The target is an SRPBCC domain-containing protein from Actinomycetes.

Target sequence: MARIDVVTREIPSDPAAVHAAFTDPTALEVWLPPEGMTGRVTEYDLRPGGRCRMVLKYVDARQSPGKSTADEDVSVSRFIEIVPDHRVVQDIDFESDDPAFSGTMRLTWQVDPLNGGHASVVEMRAEHVPYGIDQSDHLAGMSSSLANLADHLAEHRSTTQS

Starting minibinder sequence: MRRSLREYLDSIDPDDLDFDNDSIEAAIAWLAFFMTLFPPSPGGGSDSDYYARRYREFREAYERRMRRR

This is the structural model for those sequences.
């Protein structure tokens, strides 16, 4: 069987809220980057064939004169399929001369309702992962990312603090 | 003290014995996932292969530690 990296998590947010967190560029800029960084989505065309381009901004980049573009990391992906409140499929190109880190990976975010639509089961699935990325490492990182998504949703969609 | 992510990663010696196994495992997992979002690309910032190279370095250091204990 071809390699498929799959993780799932139950998140106590409705499917629309979950889907918005990984399709709204404002949400992606907040929860996806590591602490100490922010994202800036510079292209976002949420439709089949559309592109998403995000630049990571280092907090210290403004305080490091003479390093204008050297500190920027860029992500470019293409949307393949979008089903509202349910699924987003993207292709991500790895453009390296090293074959262990090259090719086109397909990433799927899928959301299904749980508890009558008051919660969700979220699946993150990656196909054609470059073989230089160990599967167990990638699965652990994917799971951590889903945990971060869950934390973000709790902070922004919490019903009350008490 | 604020640093860029690359400056922070450059400051970590994955062979440092004070850098515990759980921390290196977390770094490896994060780098593996981060590369799927910010993959090597000639159109990106400088040294687009940086994260793949650091991933390999951390992974190799981890395997050396596992051979020791």
């Amino acid at each position: 069987m071809a390699r498929i990296d799959v993780v799932t998590r139950e998140i106590p947010s409705d499917p629309a809220a979950v889907h918005a967190a990984f399709t709204d560029p404002t949400a992606l800029e907040v929860w996806l980057p590591p602490e100490g960084m922010t994202g800036r989505v510079t292209e976002y065309d949420l439709r089949p064939g559309g592109r998403c381009r995000m630049v990571l901004k280092y907090v210290d980049a403004r305080q490091s004169p003479g390093k204008s573009t050297a500190d920027e990391d860029v992500s470019v992906s293409r949307f393949i399929e979008i089903v509202p409140d349910h699924r987003v499929v993207q292709d991500i190109d790895f453009e390296s001369d090293d074959p262990a880190f090259s090719g086109t990976m397909r990433l799927t975010w899928q959301v299904d309702p749980l508890n009558g639509g008051h919660a969700s089961v979220v699946e993150m699935r990656a196909e054609h992962v470059p073989y230089g990325i160990d599967q167990s490492d990638h699965l652990a990182g994917m799971s951590s990312s889903l945990a971060n998504l869950a934390d973000h949703l709790a902070e922004h969609r919490s019903t009350t603090q008490s | 003290m604020r640093r860029s992510l690359r400056e922070y990663l450059d400051s970590i010696d994955p062979d440092d014995l004070d850098f515990d196994n759980d921390s290196i495992e977390a770094a490896i997992a994060w780098l593996a996932f981060f590369m799927t979002l910010f993959p090597p690309s000639p159109g990106g910032g400088s040294d687009s292969d940086y994260y793949a190279r650091r991933y390999r370095e951390f992974r190799e250091a981890y395997e050396r530690r596992m051979r020791r204990r």

All structures were computed, so every binding effect described here is a prediction rather than a measurement.

With L5I/A32E, the first candidate was predicted to bind less tightly than the starting design, which served as the reference. In binder helix 1, Ile5 kept leucine's contact with target Met37 and also reached Tyr58 and Asp73. In helix 2, Glu32 replaced a small alanine beside target Asp137 and extended to His138. Neighboring binder residues Ile28 and Ala29 lost their contacts, possibly because the new acid sat poorly beside the aspartate.

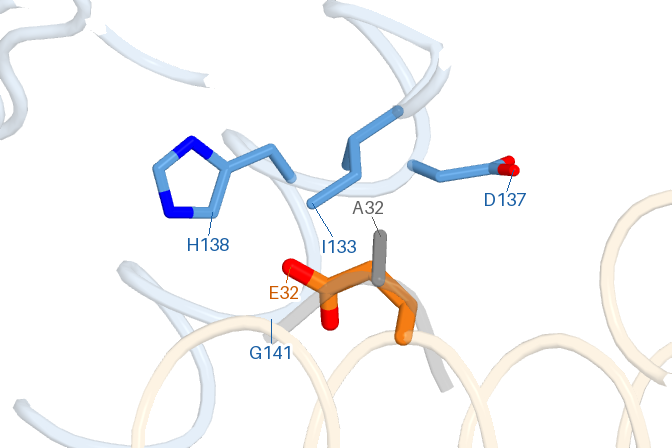
A32E beside target Asp137 and His138, with the old side chain gray, the new one orange and target residues blue. Throughout, dashed lines are the polar contacts of just the one model drawn; the text goes by what most predictions agree on, which may be fewer bonds.

Binding with A29N/A32R was predicted to worsen sharply, and the complex could not be modeled reliably. These helix 2 alanines had rested against target Ala140 and Asp137. Arginine complements aspartate in charge, so the result may reflect a lack of room for larger residues.

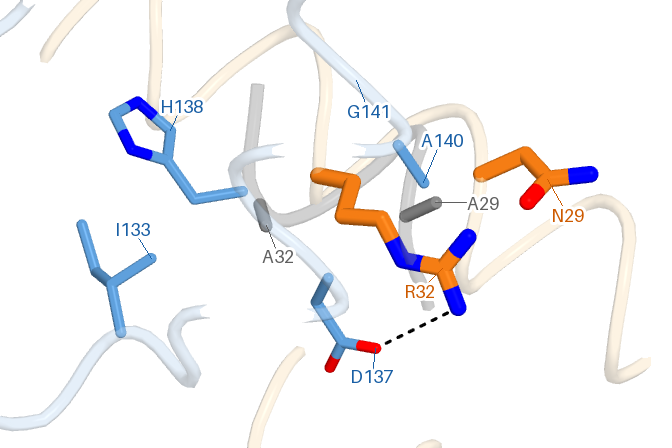
A29N/A32R near target Asp137, His138 and Ala140.

The modeled effect of L5I/T36S was reduced target engagement. Binder Ile5 still touched target Met37. In helix 2, Thr36 had nestled among target Phe94, Met105 and His138; serine, which lacks its methyl group, formed a hydrogen bond with His138 but lost Phe94. Binder Arg6 and Tyr51 also let go of target Asp73.

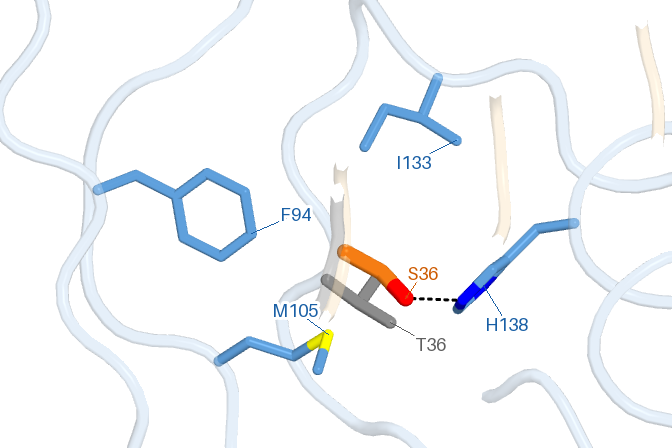
T36S among target Phe94, Met105 and His138.

The predicted affinity of I28A/Y55F trailed far behind that of the reference, with no dependable placement on the target. Binder Ile28, in helix 2, had leaned on target Asp137. Tyr55, in helix 3, had lain against target Phe101, Ile133 and Asp137, with hydrogen bonds to Asp137 and the Asp134 backbone. Phenylalanine keeps the ring but lacks the hydroxyl, a plausible cost alongside the shortened residue 28.

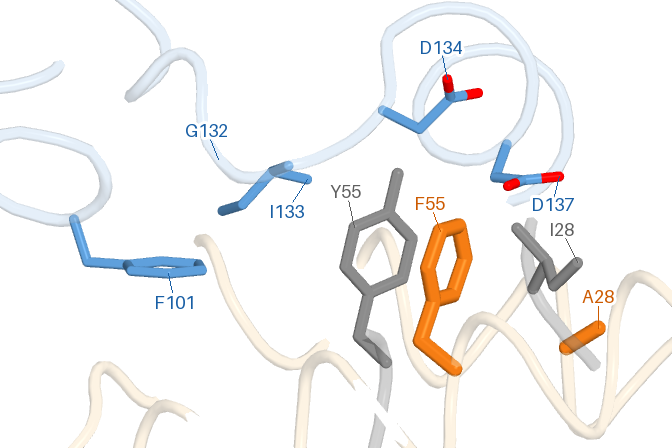
I28A/Y55F near target Phe101, Ile133, Asp134 and Asp137.

With L37S/Y55N, the binder was predicted to bind far less tightly, and its position was uncertain. Leu37, at the end of helix 2, had touched target Leu32 and made a backbone hydrogen bond to Ser75. Both mutations traded a large side chain for a small polar one, probably giving up nonpolar contact at separate parts of the site.

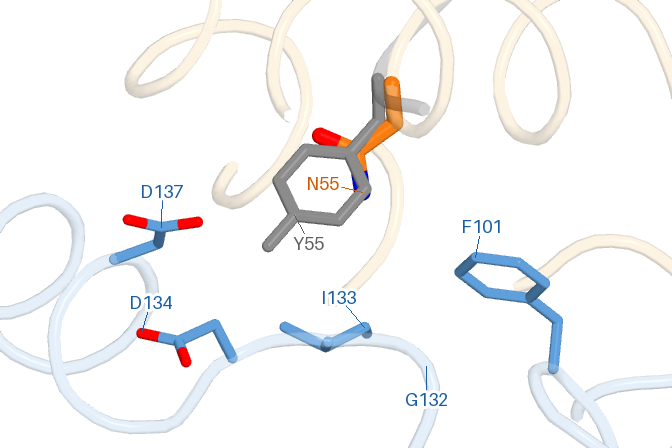
Y55N laid onto the earlier design's pose, near target Phe101, Ile133 and Asp137.

Binding with I28N/S46F was predicted to worsen. Binder Asn28 only grazed target Asp137, where isoleucine had made steady contact. In the loop between helices 2 and 3, Ser46 had hydrogen-bonded to the backbone of target Ala70, whereas Phe46 lay against acidic Asp73, an unpromising partner for a nonpolar ring. Binder Tyr51 lost its packing against that aspartate.

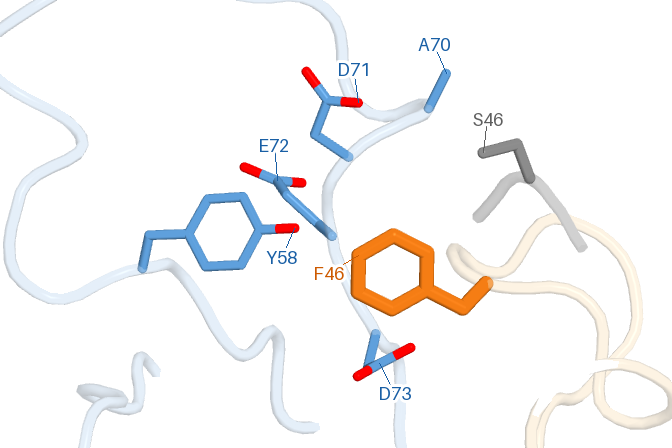
S46F beside target Ala70, Asp71 and Asp73.

For S4N/Y55A, modeled target engagement was greatly reduced, and no trustworthy complex emerged. Ser4, just before binder helix 1, had touched target Tyr58. Alanine at 55 removed both the ring and the hydroxyl, which seemed the larger loss, although the mutations were not separated.

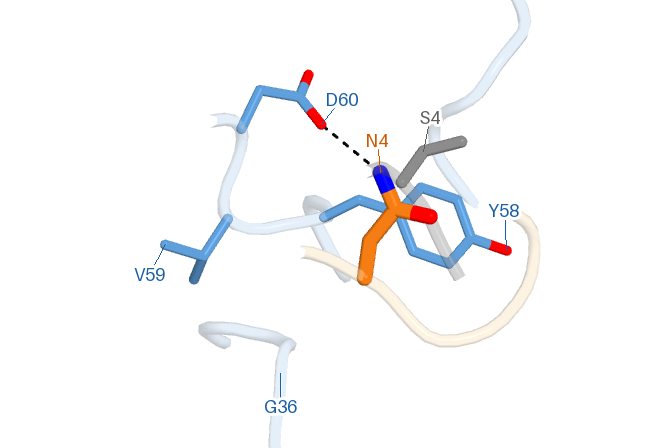
S4N near target Tyr58, Val59 and Asp60.

The computed affinity of I28D/P42N trailed that of the reference, and the binding mode was unresolved. Binder Asp28 would have brought a like charge toward target Asp137. Asn42 replaced a loop proline that had rested on target Glu95, perhaps making the loop more flexible.

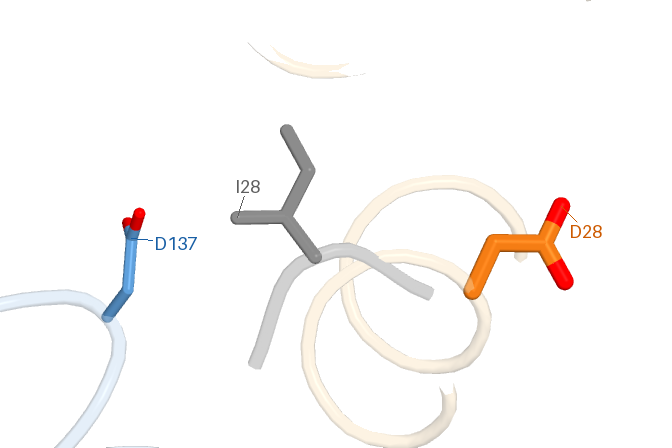
I28D laid onto the earlier design's pose, beside target Asp137.

With L5V/Y55Q, the binder was predicted to bind less tightly and again could not be placed with confidence. Valine shortened the side chain that had reached target Met37. Glutamine can donate hydrogen bonds, but presumably could not reproduce tyrosine's combination of a flat ring against target Phe101 and Ile133 and a hydroxyl near Asp137.

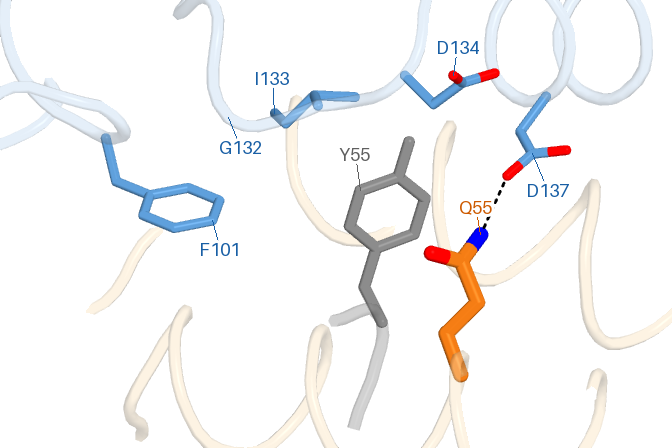
Y55Q near target Phe101, Ile133, Asp134 and Asp137.

Binding with F38W/D49L was predicted to worsen. Binder Phe38, just after helix 2, had lain across target strand residues Leu56, Asp73, Val74 and Ser75. Tryptophan kept these, reached Met54 and hydrogen-bonded to the Asp73 backbone. In helix 3, however, Leu49 gave up aspartate's hydrogen bond to target Ser96, and binder Tyr55 lost target Phe101. Those losses may have outweighed the gains, or the larger ring may itself have fitted poorly.

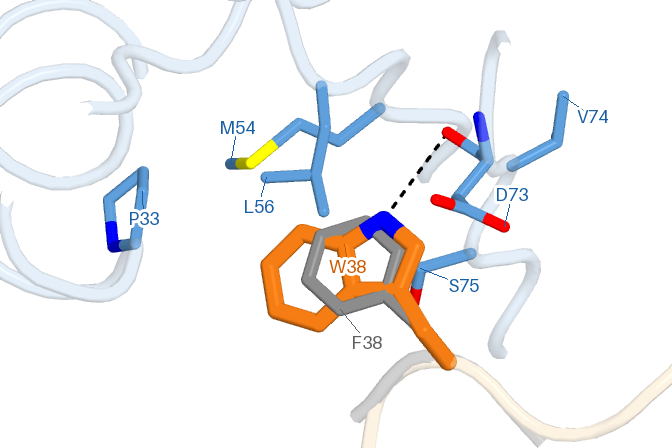
F38W against target Met54, Leu56, Asp73, Val74 and Ser75.

The modeled effect of Y51V/Y55F was a steep drop in engagement, leaving no reliable structure of the complex. Binder Tyr51, in helix 3, had both touched and hydrogen-bonded to target Asp73. The candidate thus removed the hydroxyls facing Asp73 and Asp137 together, suggesting that these acids favor hydrogen-bond donors.

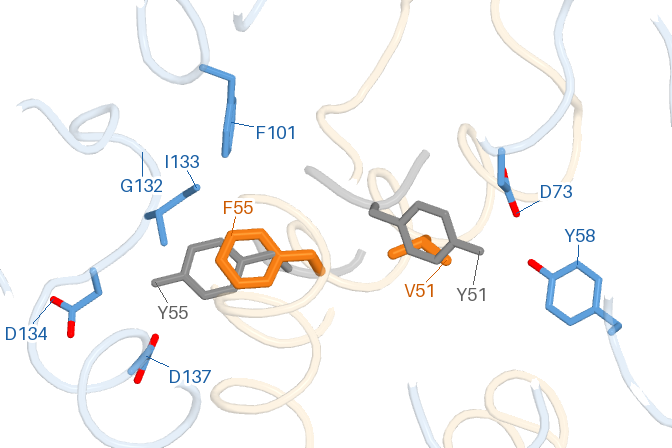
Y51V/Y55F near target Asp73, Phe101 and Asp137.

The predicted affinity of P40M/P42S fell short of the reference. Binder Pro40 had held the loop against target Phe94 and Ser96, with a backbone-to-backbone hydrogen bond to Glu95. Met40 merely brushed Glu95, and Ser42 made no lasting contact. Proline's rigidity may have been shaping the loop to fit this stretch.

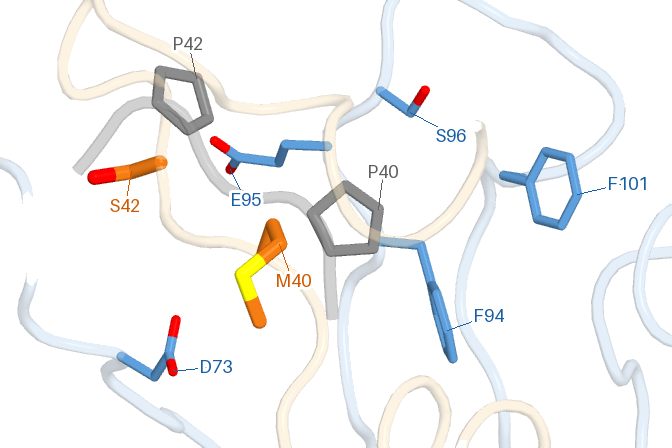
P40M/P42S beside target Phe94, Glu95 and Ser96.

With F38M/G44S, the binder was predicted to bind more tightly, and this candidate became the reference. Binder Met38 retained phenylalanine's contacts with target Leu56, Asp73, Val74 and Ser75, and nearby binder Met35 gained target Phe94. In the loop, Gly44 had only skimmed target Val74, and Ser44 had no consistent partner. A flexible methionine may have fitted the strands better than a ring, though serine could also have helped by restricting the loop.

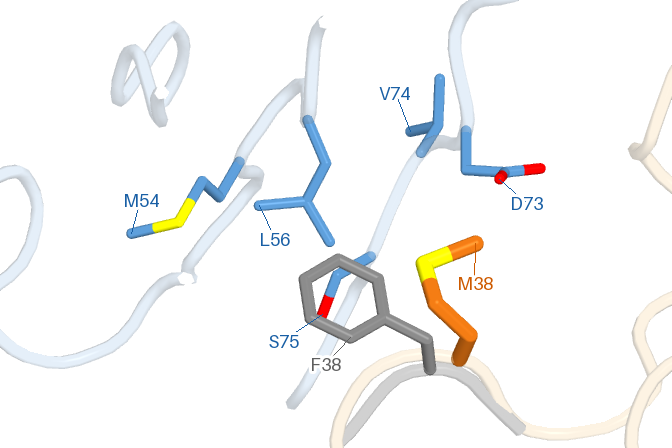
F38M against target Leu56, Asp73, Val74 and Ser75.

Binding with R2P/T36S was predicted to worsen, and the binder shifted on the target. Near the N-terminus, Pro2 lost arginine's faint contacts with target Asp60 and Ser64. Binder Ser36 again hydrogen-bonded to target His138, this time losing Met105. Binder Arg6 lost its salt bridge to target Asp73, Leu37 lost its backbone bond to target Ser75, and Glu7 came close to the like-charged target Asp60.

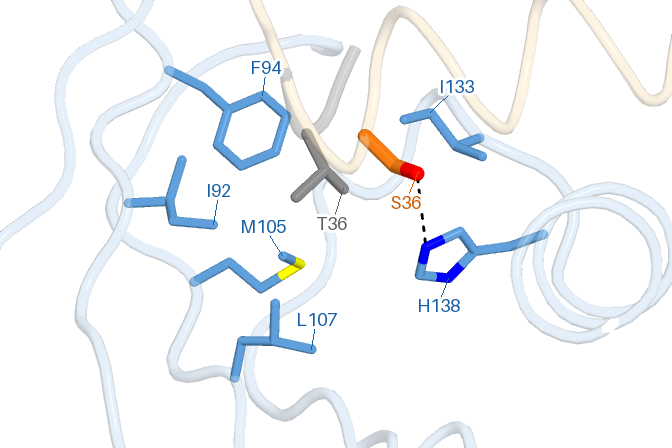
T36S near target Phe94, Met105 and His138.

For I28L/F34L, modeled engagement improved, and the reference took on both helix 2 mutations. Binder Leu28 kept the contact with target Asp137. Leu34 stayed against target Pro34 but touched Met37 in place of Leu56. Binder Trp30 gained a hydrogen bond to the target Glu35 backbone, and Thr36 regained target Phe94 and His138, although contacts with target Met142 and from binder Met35 to Phe94 lapsed. The leucines may have let the helix seat better.

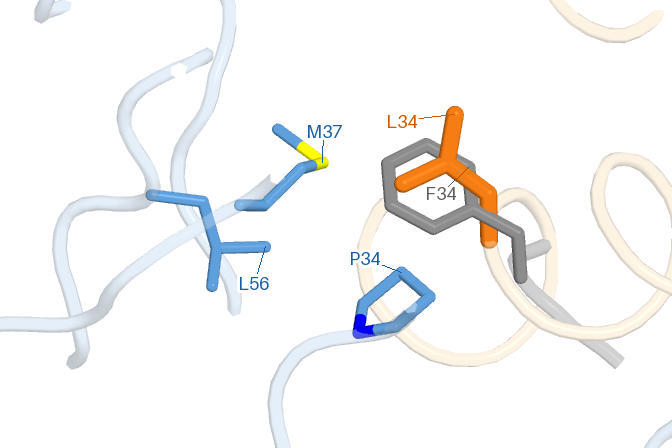
F34L near target Pro34, Met37 and Leu56.

The predicted affinity of D10E/M35L exceeded that of the reference, and both mutations were carried forward. Residue 10, in binder helix 1, stayed clear of the target either way. In helix 2, Leu35 met target Phe101 and Ile133 just as methionine had. The contacts did not explain the gain, though glutamate generally suits helices better than aspartate and leucine is less flexible than methionine.

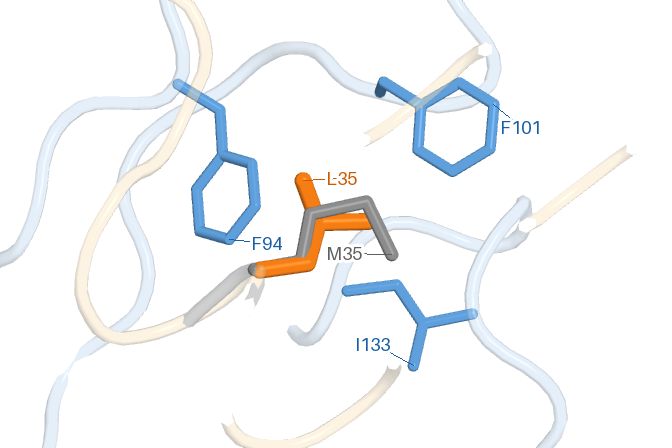
M35L beside target Phe94, Phe101 and Ile133.

With T36S/S41Q, the binder was predicted to bind far less tightly. Binder Ser36 once more bonded to target His138 and lost Phe94, while Gln41 lost serine's glancing loop contact with target Glu95. Binder Leu5 and Tyr8 also came away from the target. Serine at 36 was never tested alone, but each candidate carrying it lost a nonpolar contact there, suggesting that threonine's methyl mattered.

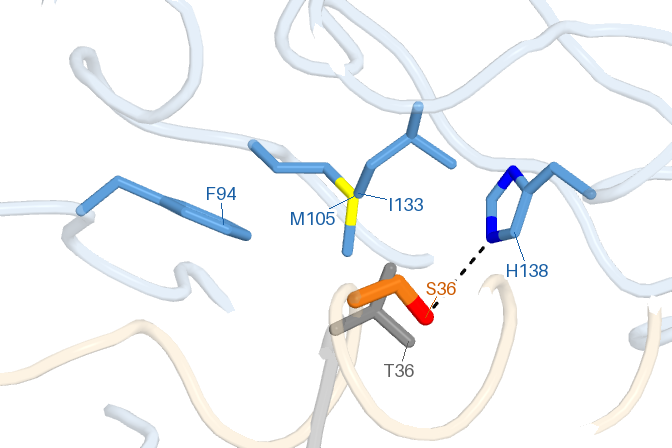
T36S among target Phe94, Met105, Ile133 and His138.

Binding with S4T/L37V was predicted to hold about level, and the reference was retained. Binder Thr4, like serine, only brushed target Tyr58. Val37 kept target Leu56 and the backbone bond to Ser75, but no longer reached Leu32 or Pro34. A smaller nonpolar residue therefore seemed tolerable, perhaps offset by binder Phe33 regaining target Met142.

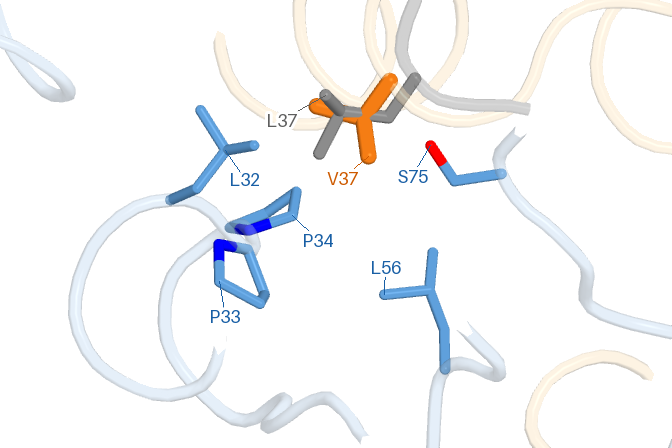
L37V near target Leu32, Pro34, Leu56 and Ser75.

The best design overall combined D10E/I28L/F34L/M35L/F38M/G44S. It had a confidently modeled interface and was predicted to bind far better than the starting design.

Final minibinder sequence: MRRSLREYLESIDPDDLDFDNDSIEAALAWLAFLLTLMPPSPGSGSDSDYYARRYREFREAYERRMRRR

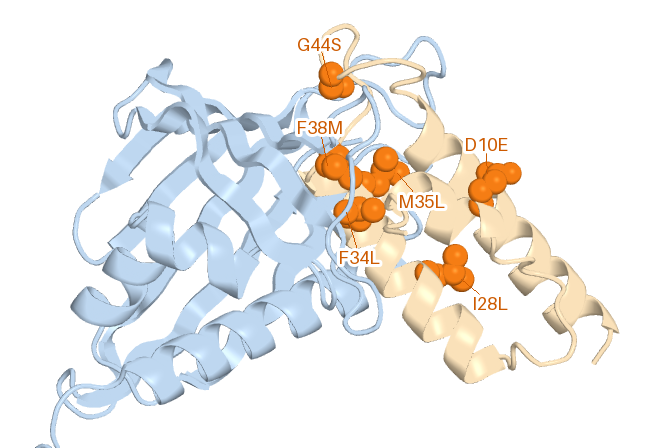
The final complex, with the target pale blue, the binder pale orange and the side chains that differ from the start as orange spheres.

The predictions favored a largely nonpolar helix 2 and adjoining loop, supported by polar contacts from helix 3. Because mutations came in pairs, the preferences at individual positions remain inferences. In the binder, they pointed to leucine at 28 against target Asp137, small residues at 29 and 32, and leucines at 34 and 35 against target Pro34 and Met37 and target Phe101 and Ile133, respectively. Position 36 favored threonine among target Phe94, Met105 and His138, position 37 accepted leucine or valine, and position 38 favored methionine over the strands bearing target Leu56 and Val74. Binder Trp30, Phe33 and Pro39 also carried the interface but were never varied.

The models also favored keeping binder Pro40 and Pro42 along target Glu95, Leu5 against target Met37, Asp49 bonded to target Ser96, and Tyr51 bonded to target Asp73. Tyr55 looked especially important, since every candidate that replaced it lost a reliable placement. Nearby, binder Arg56 and Arg59, also unvaried, formed salt bridges with target Asp98, Asp134 and Asp137. The predictions argued against acidic binder residues at 28 or 32, bulky ones at 29 or 32, serine at 36 or 37, and any loss of the ring or hydroxyl at 55.